A helical minibinder against an Immunity protein 35 domain-containing protein

The starting design is an 83-residue helical minibinder that lays its first two helices against the target, an Immunity protein 35 domain-containing protein. Every structure and binding effect described here is predicted, and nothing has been measured.

The target sequence, possibly one domain of the protein: MTSSDHLLGLIKNIPEIDLLLRSSFGFDIWRTHYGDGLRLASGSPLEPIAGESAGGAYFLCAEQDGRRPVVFASSEGEGGLIADDLADALEIIIGLEWQDCLGFSGGGDVEVMQVSTQHFERSRDKHNPEIFKEGARVAAALSLRVLPLPELVIRLHEAASRTEPDYVVTTDDGDVYDPPFGEHSEPRHGGWR

The starting binder sequence: MEEEELSYLFNIAYMFRRVWRKFVQKNPPIDRKERKKIKKAFLEKMFKGIEKNPEYFESLSDEEVEEILSKVLREVREEIARR

Predicted structure:
């Protein structure tokens, strides 16, 4: 059993954590069908493991150095590498508004991401004052770390930067998902995709 | 990029994500190509509004954002139907 299989099993068997992840953090292990028909451009397989309510999906990739990297594909045709394994991905998922952090990156500028994360965290806290306590409960139950935002941003930036070419998502029909960073990131829109 | 410019752009992104989840659940199935076009058209509308009034997005309620998204959805579907 891989460490990723163990974590998925824990989530499935702890109803409170299952609920918190899907309701507060957009990680729903019961919504794997949103990943149907998606593959890596390299031809390496994707295993859908969770979804979000708007239609995005999380995947485990083939093992690399004893770990299974995590890829996300959004409902809007964007996708890439977010972490080197599921534990790291879950730390990012509970710890920050990671999709918006990538979406307002100034084209992959980590200093812009550090600033944007501060703004998004203030907004998240305003709209869900319990979010930090909920994340801490998930972290305790799954033996994850609660890391400082600057560290999580650095990890997310480093993972997303490695999307091209090996972690580019495509459909069976040949449509190519936009990587998190690159030429499609428009600086005039603050790097929002 | 100055922090003020980043601030209003981040508010647009946050409004989009917060309202989008509920909007997708309320409407008939919205496929991926429609979602991409809706997001792009929404961004264009918000940036045009900010150009006229930099405080534009701060005055929008969730319901007003949903109305904007609903109008954009209808326009996208009409555009696709004409092809």
């Amino acid at each position: 059993m891989t460490s990723s299989d163990h974590l998925l099993g824990l989530i499935k068997n702890i109803p409170e954590i299952d609920l918190l992840l899907r309701s507060s953090f957009g990680f729903d292990i019961w919504r794997t069908h949103y990943g149907d028909g998606l593959r890596l451009a390299s031809g390496s397989p994707l295993e859908p493991i969770a979804g979000e309510s708007a239609g995005g999906a999380y995947f485990l990739c083939a093992e690399q150095d004893g770990r299974r990297p995590v890829v996300f594909a959004s409902s809007e045709g964007e996708g890439g590498l977010i972490a080197d394994d599921l534990a790291d991905a879950l730390e990012i998922i509970i710890g920050l508004e990671w999709q918006d952090c990538l979406g307002f990156s100034g084209g992959g500028d980590v200093e812009v991401m550090q600033v944007s994360t501060q703004h998004f965290e203030r907004s998240r806290d305003k709209h869900n004052p319990e979010i930090f306590k909920e994340g801490a409960r998930v972290a305790a139950a799954l033996s994850l770390r609660v890391l400082p935002l600057p560290e999580l941003v650095i990890r997310l930036h480093e993972a997303a930067s490695r999307t091209e070419p090996d972690y580019v998502v495509t459909t069976d029909d040949g449509d190519v998902y936009d990587p998190p960073f690159g030429e499609h990131s428009e600086p005039r829109h603050g790097g929002w995709r | 990029m100055e922090e003020e410019e980043l601030s209003y752009l981040f508010n647009i992104a946050y409004m989009f994500r917060r309202v989008w989840r509920k909007f997708v659940q309320k409407n008939p199935p919205i496929d991926r190509k429609e979602r991409k076009k809706i997001k792009k058209a929404f961004l264009e509308k918000m940036f045009k509004g900010i150009e006229k009034n930099p405080e534009y997005f701060e005055s929008l309620s969730d319901e007003e954002v949903e109305e904007i998204l609903s109008k954009v959805l209808r326009e996208v579907r009409e555009e696709i139907a004409r092809r």

On binder helix 1, L9, F10, A13, Y14 and F16 cover an aromatic patch formed by target F104, F120 and W192, while R17 pairs with target E76 and D100. Helix 2 meets acidic loops: its K36 and K39 pair with target D178, E76 and E78, and its R32 lies against target Y177. Further along, binder L43 and F47 touch target W192 and H189.

Each round mutates the binder and compares it with the reference, the best design so far.

What happens with F16Y+K36Y, in helices 1 and 2? Predicted binding is weaker. Binder F16 originally touches target W192, and K36 forms a salt bridge with target D178. The mutant cannot be placed reliably, so its contacts are unknown, though losing the positive charge is a plausible cost.

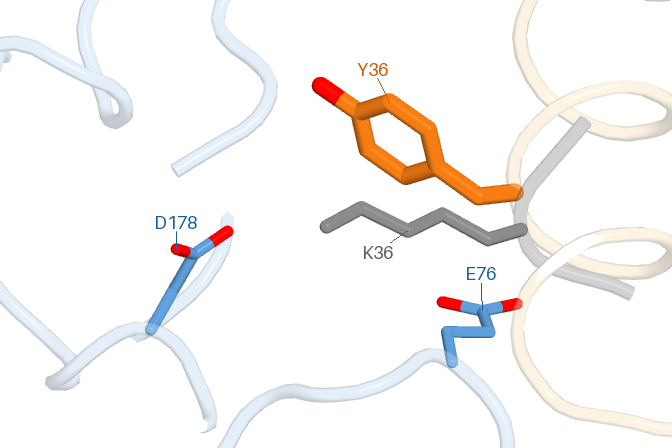
K36Y near target E76 and D178, with the old side chain gray, the new one orange and target residues blue. The close-ups each come from a single predicted structure, whose polar contacts are dashed; only those that persist from model to model count as bonds in the text.

How does R32Y+K39M fare, both in helix 2? It weakens predicted binding and leaves the binder's position uncertain. The pair removes the arginine that hydrogen-bonds to target Y177 and the lysine that pairs with target E76 and E78. Either loss could matter.

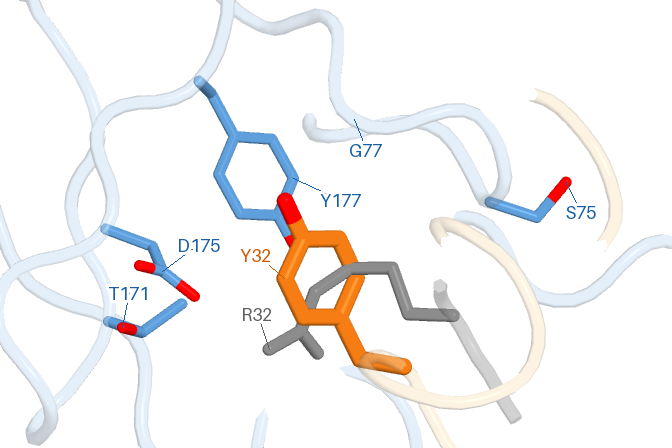
R32Y near target S75, D175 and Y177.

What about R32K alone? Predicted binding is weaker, with no dependable arrangement of the complex. Lysine keeps the charge, which suggests that arginine's reach or flat guanidinium group matters beside target Y177.

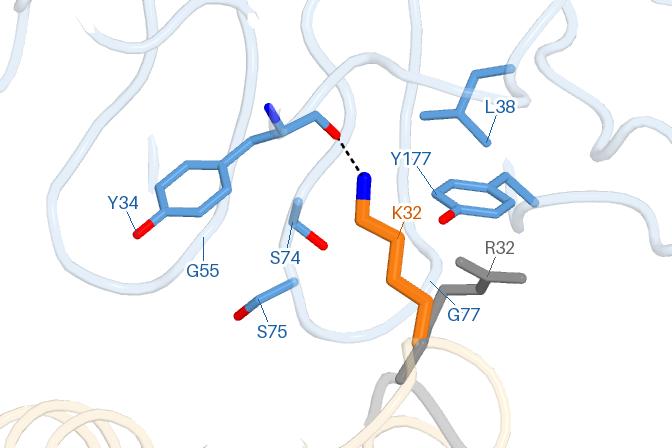
R32K near target S75, G77 and Y177.

What does Q25Y do in helix 1? Predicted binding stays about the same, so the mutation is not kept. Glutamine only grazes target S53, and tyrosine finds no lasting partner, although binder R32 gains a salt bridge to target D175.

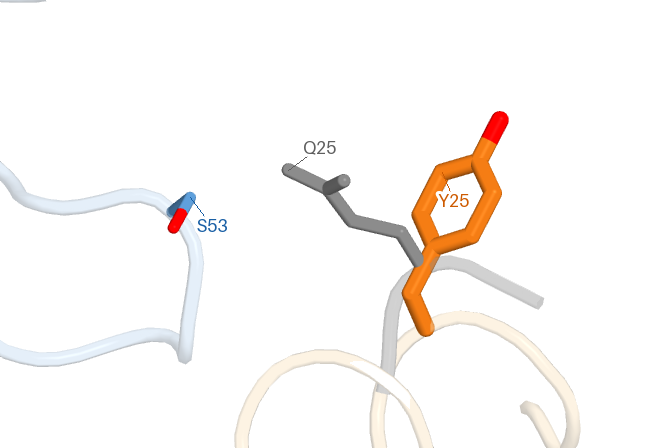
Q25Y near target S53.

And K36N, in helix 2? The prediction is for weaker binding, and the new contacts cannot be established. Short, neutral asparagine cannot reproduce lysine's salt bridge with target D178, so a positive charge probably matters here.

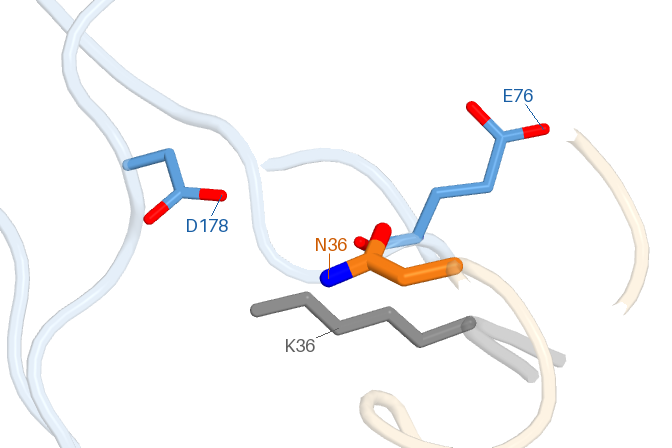
K36N near target E76 and D178.

Where does R32D+F47I lead? To weaker predicted binding and an uncertain placement. Aspartate puts a negative charge where arginine met target Y177, near acidic residues, while isoleucine removes the ring touching target H189. Repulsion is plausible, but the two effects cannot be separated.

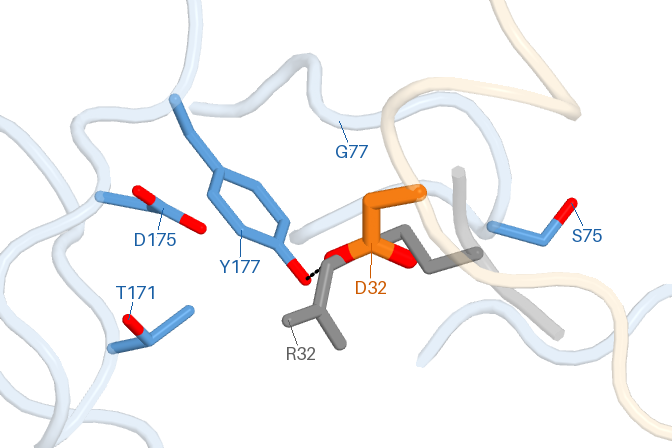
R32D near target G77, D175 and Y177.

What if F16Y is made by itself? Predicted binding is essentially unchanged, and the starting design remains the reference. The contact with target W192 disappears at no evident cost, which points toward K36Y as the trouble in the first round.

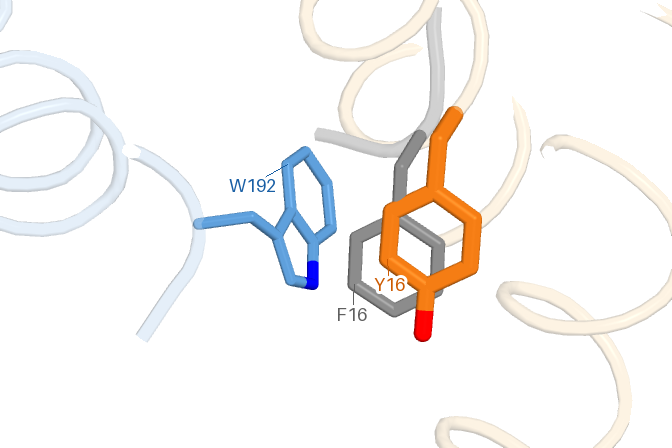
F16Y near target W192.

How about L43F, in helix 2? Predicted binding is stronger, and this becomes the reference. Leucine rested on target W192, whereas phenylalanine meets target F104, probably fitting the aromatic patch better. Binder R32 also trades its hydrogen bond to target Y177 for a salt bridge to target D175, and binder R35 gains a hydrogen bond to target S75.

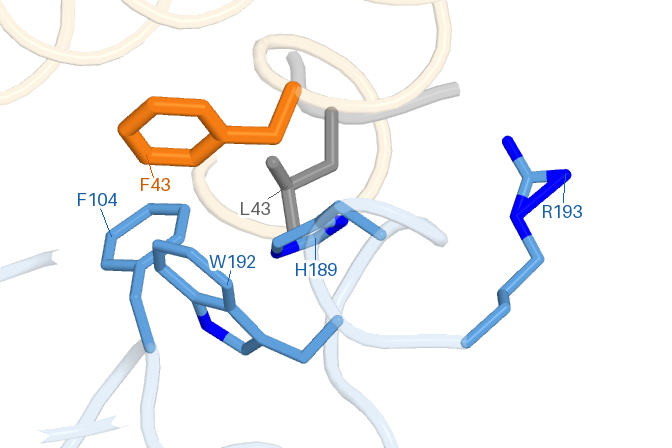
L43F near target F104, H189, W192 and R193.

With F43 in place, what does R32K+E51V do? It gives weaker predicted binding. Lysine still touches target Y177 but loses arginine's packing against target E76 and G77 and its bridge to D175. Binder position 51, in helix 2, has no lasting contact before or after. This agrees with R32K alone, though E51V may contribute.

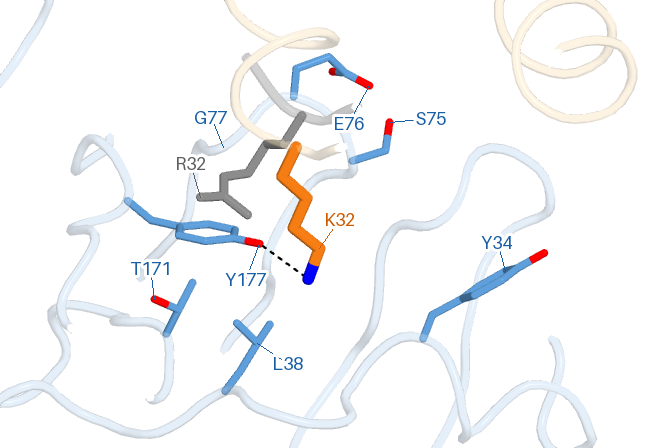
R32K near target E76, G77 and Y177.

What about E51W on its own? Predicted binding weakens. Neither glutamate nor tryptophan holds a contact with the target, so direct contacts do not explain it. Elsewhere, binder Y14 loses packing against target E97 and R124, and binder V24 against target A54, hinting at an indirect shift.

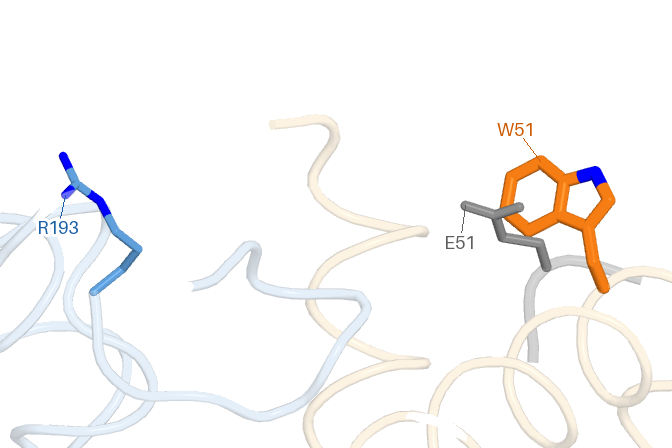
E51W near target R193.

What comes of L9F+K22E, both in helix 1? Predicted binding is far stronger, and both mutations join F43 in the new reference. L9 had no persistent contact in the preceding reference, but F9 sits against target F104 and W192. Binder L6 also reaches target H119 and W192, and binder E3 pairs with target R122. Position 22 has no stable contact either way, making the new ring the likelier cause, though neither mutation is tested alone.

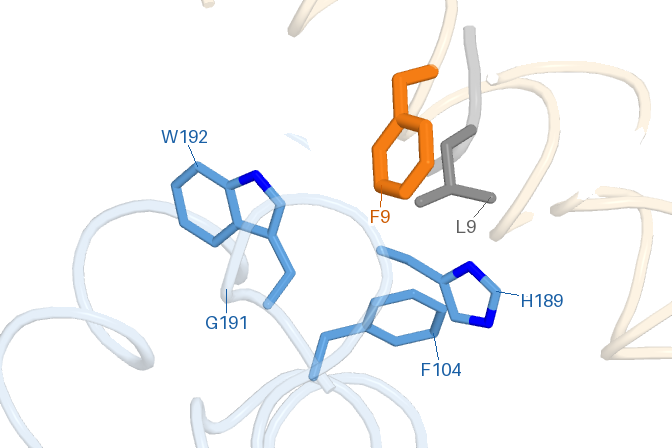
L9F near target F104, H189 and W192.

How does F47L compare, in helix 2? Predicted binding is about level, and the reference stands. Leucine touches target H189 as phenylalanine does, suggesting that this contact does not require a ring.

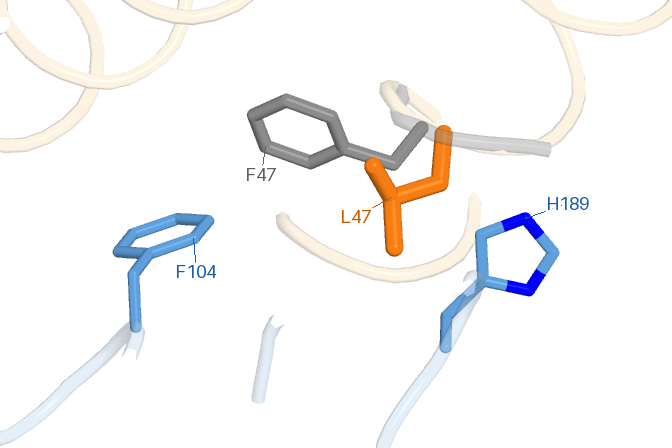
F47L near target F104 and H189.

What follows from S7E+N11D, in helix 1? Weaker predicted binding. Binder S7 only brushed target H119, while E7 hydrogen-bonds to it and pairs with target R122. Binder D11 keeps asparagine's hydrogen bonds to target S123 and H127 and adds a bridge to target K126. However, binder E3 loses target R122, and binder F43 loses target H189. The new charge pairs may not repay those losses and the cost of shedding water.

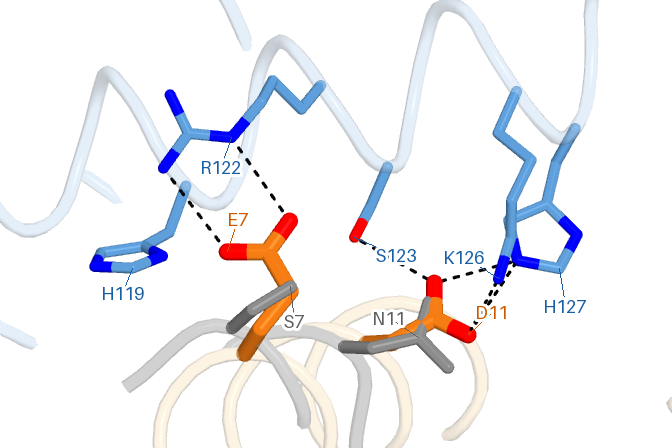
S7E+N11D near target H119, R122, S123, K126 and H127.

And D62G, in helix 4? Predicted binding is much weaker. Aspartate pairs with target K126 and rests against H127, and glycine does neither. Binder N11 and M15 also lose their hold on target H127, so D62 appears to support this whole edge of the interface. Glycine may loosen the helix as well.

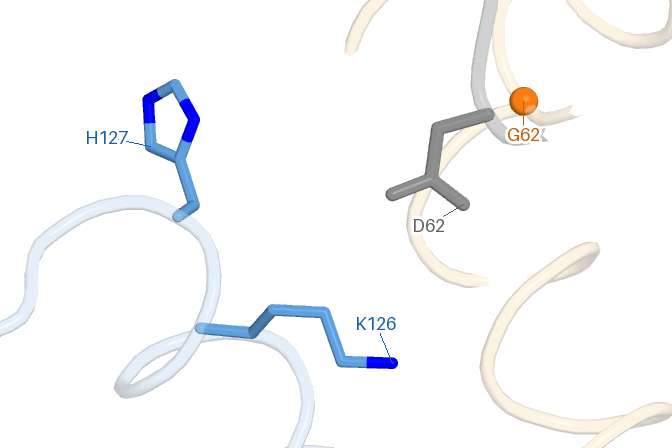
D62G near target K126 and H127.

What is the effect of F10Y+N11D, in helix 1? Predicted binding weakens sharply. Tyrosine retains phenylalanine's contacts with target F104, S116, H119 and F120 but loses W192, as does binder F9. Binder D11 hydrogen-bonds to target S123 but not H127. A hydroxyl may sit poorly in this hydrophobic patch, though N11D appears in both unfavorable pairs and could share the blame.

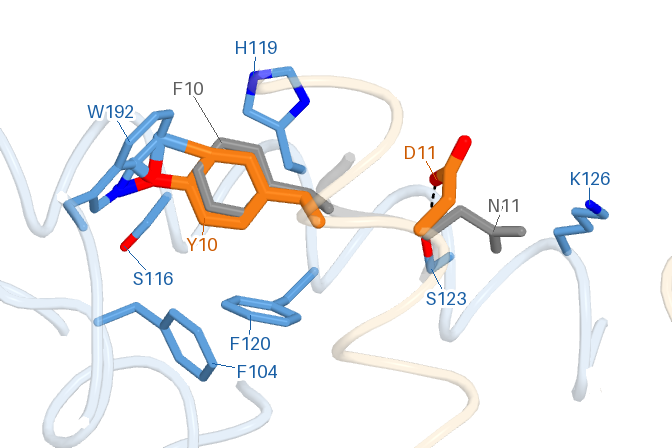
F10Y+N11D near target F104, F120, S123 and W192.

What does R21K bring to helix 1? No clear change in predicted binding, so it is not carried forward. Lysine keeps the contact with target A54 and adds a salt bridge to target E52, while binder R18 gains bridges to target E97 and D100. Such pairs may gain little over interacting with water.

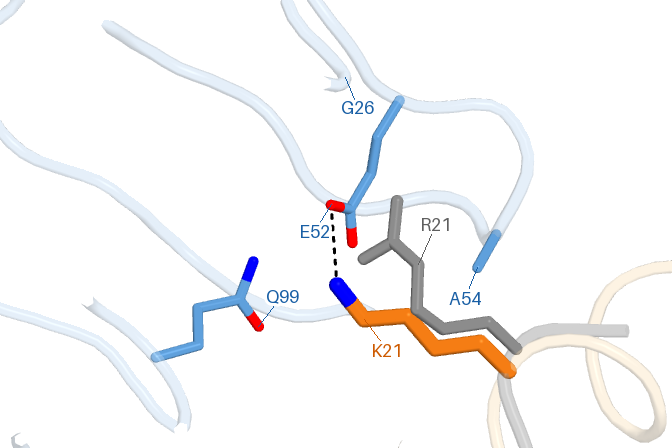
R21K near target E52, A54 and Q99.

How does K36R fare? Predicted binding is much the same, and the reference keeps lysine. Arginine preserves the bridge to target D178 and adds hydrogen bonds to the backbone of target E76 and G77. Read alongside K36N, this suggests that the charge matters most.

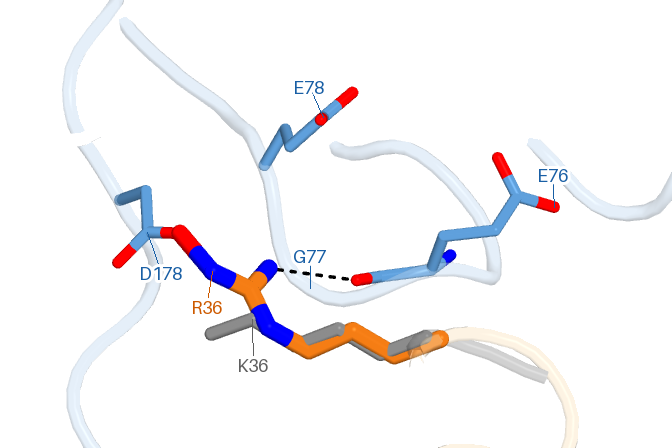
K36R near target E76, G77 and D178.

What happens with V24L+E75R, in helices 1 and 4? Predicted binding is far weaker. Leucine touches target A54 as valine did, and binder position 75 has no lasting partner before or after, so local contacts offer no explanation. Binder L6, F9 and F10 all lose target W192, suggesting that one or both mutations shift how helix 1 sits.

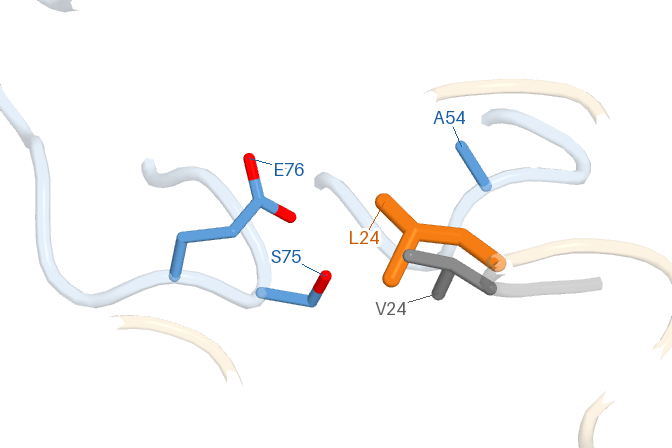
V24L near target A54, S75 and E76.

The best design overall is L9F+K22E+L43F, with a confidently modelled interface and far stronger predicted binding than the start.

Its sequence: MEEEELSYFFNIAYMFRRVWREFVQKNPPIDRKERKKIKKAFFEKMFKGIEKNPEYFESLSDEEVEEILSKVLREVREEIARR

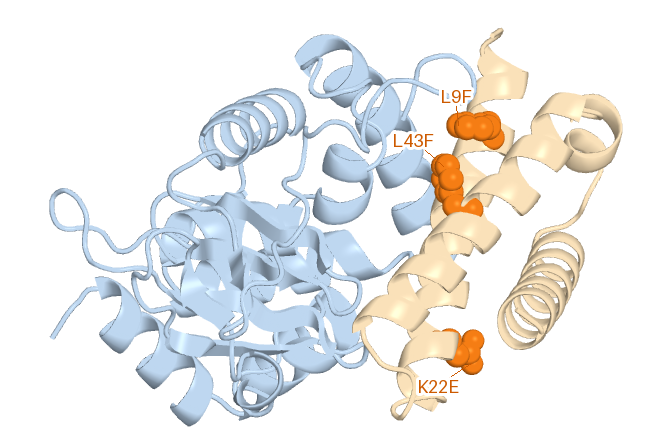
The whole final complex, with the target pale blue, the binder pale orange and the side chains changed by L9F+K22E+L43F as orange spheres.

What, then, does this target want from a binder? The predictions favor phenylalanines at binder positions 9, 10 and 43 around target F104, with L6, F9 and F10 reaching target W192 and Y14 lying against target F120. Of these, only F43 is tested in isolation. Beside the acidic loops, they favor arginine at binder position 32 and either lysine or arginine at 36, with K39 retained. At target K126 and H127, they favor binder D62, supported by a neutral N11.

The predictions argue against replacing binder R32, removing the charge at 36 or 62, or putting tryptophan at 51. They also disfavor S7E+N11D, F10Y+N11D and V24L+E75R, although the individual effects are unresolved. Extra salt bridges do not reliably strengthen predicted binding, and the gains seen here come with added aromatic packing around target F104.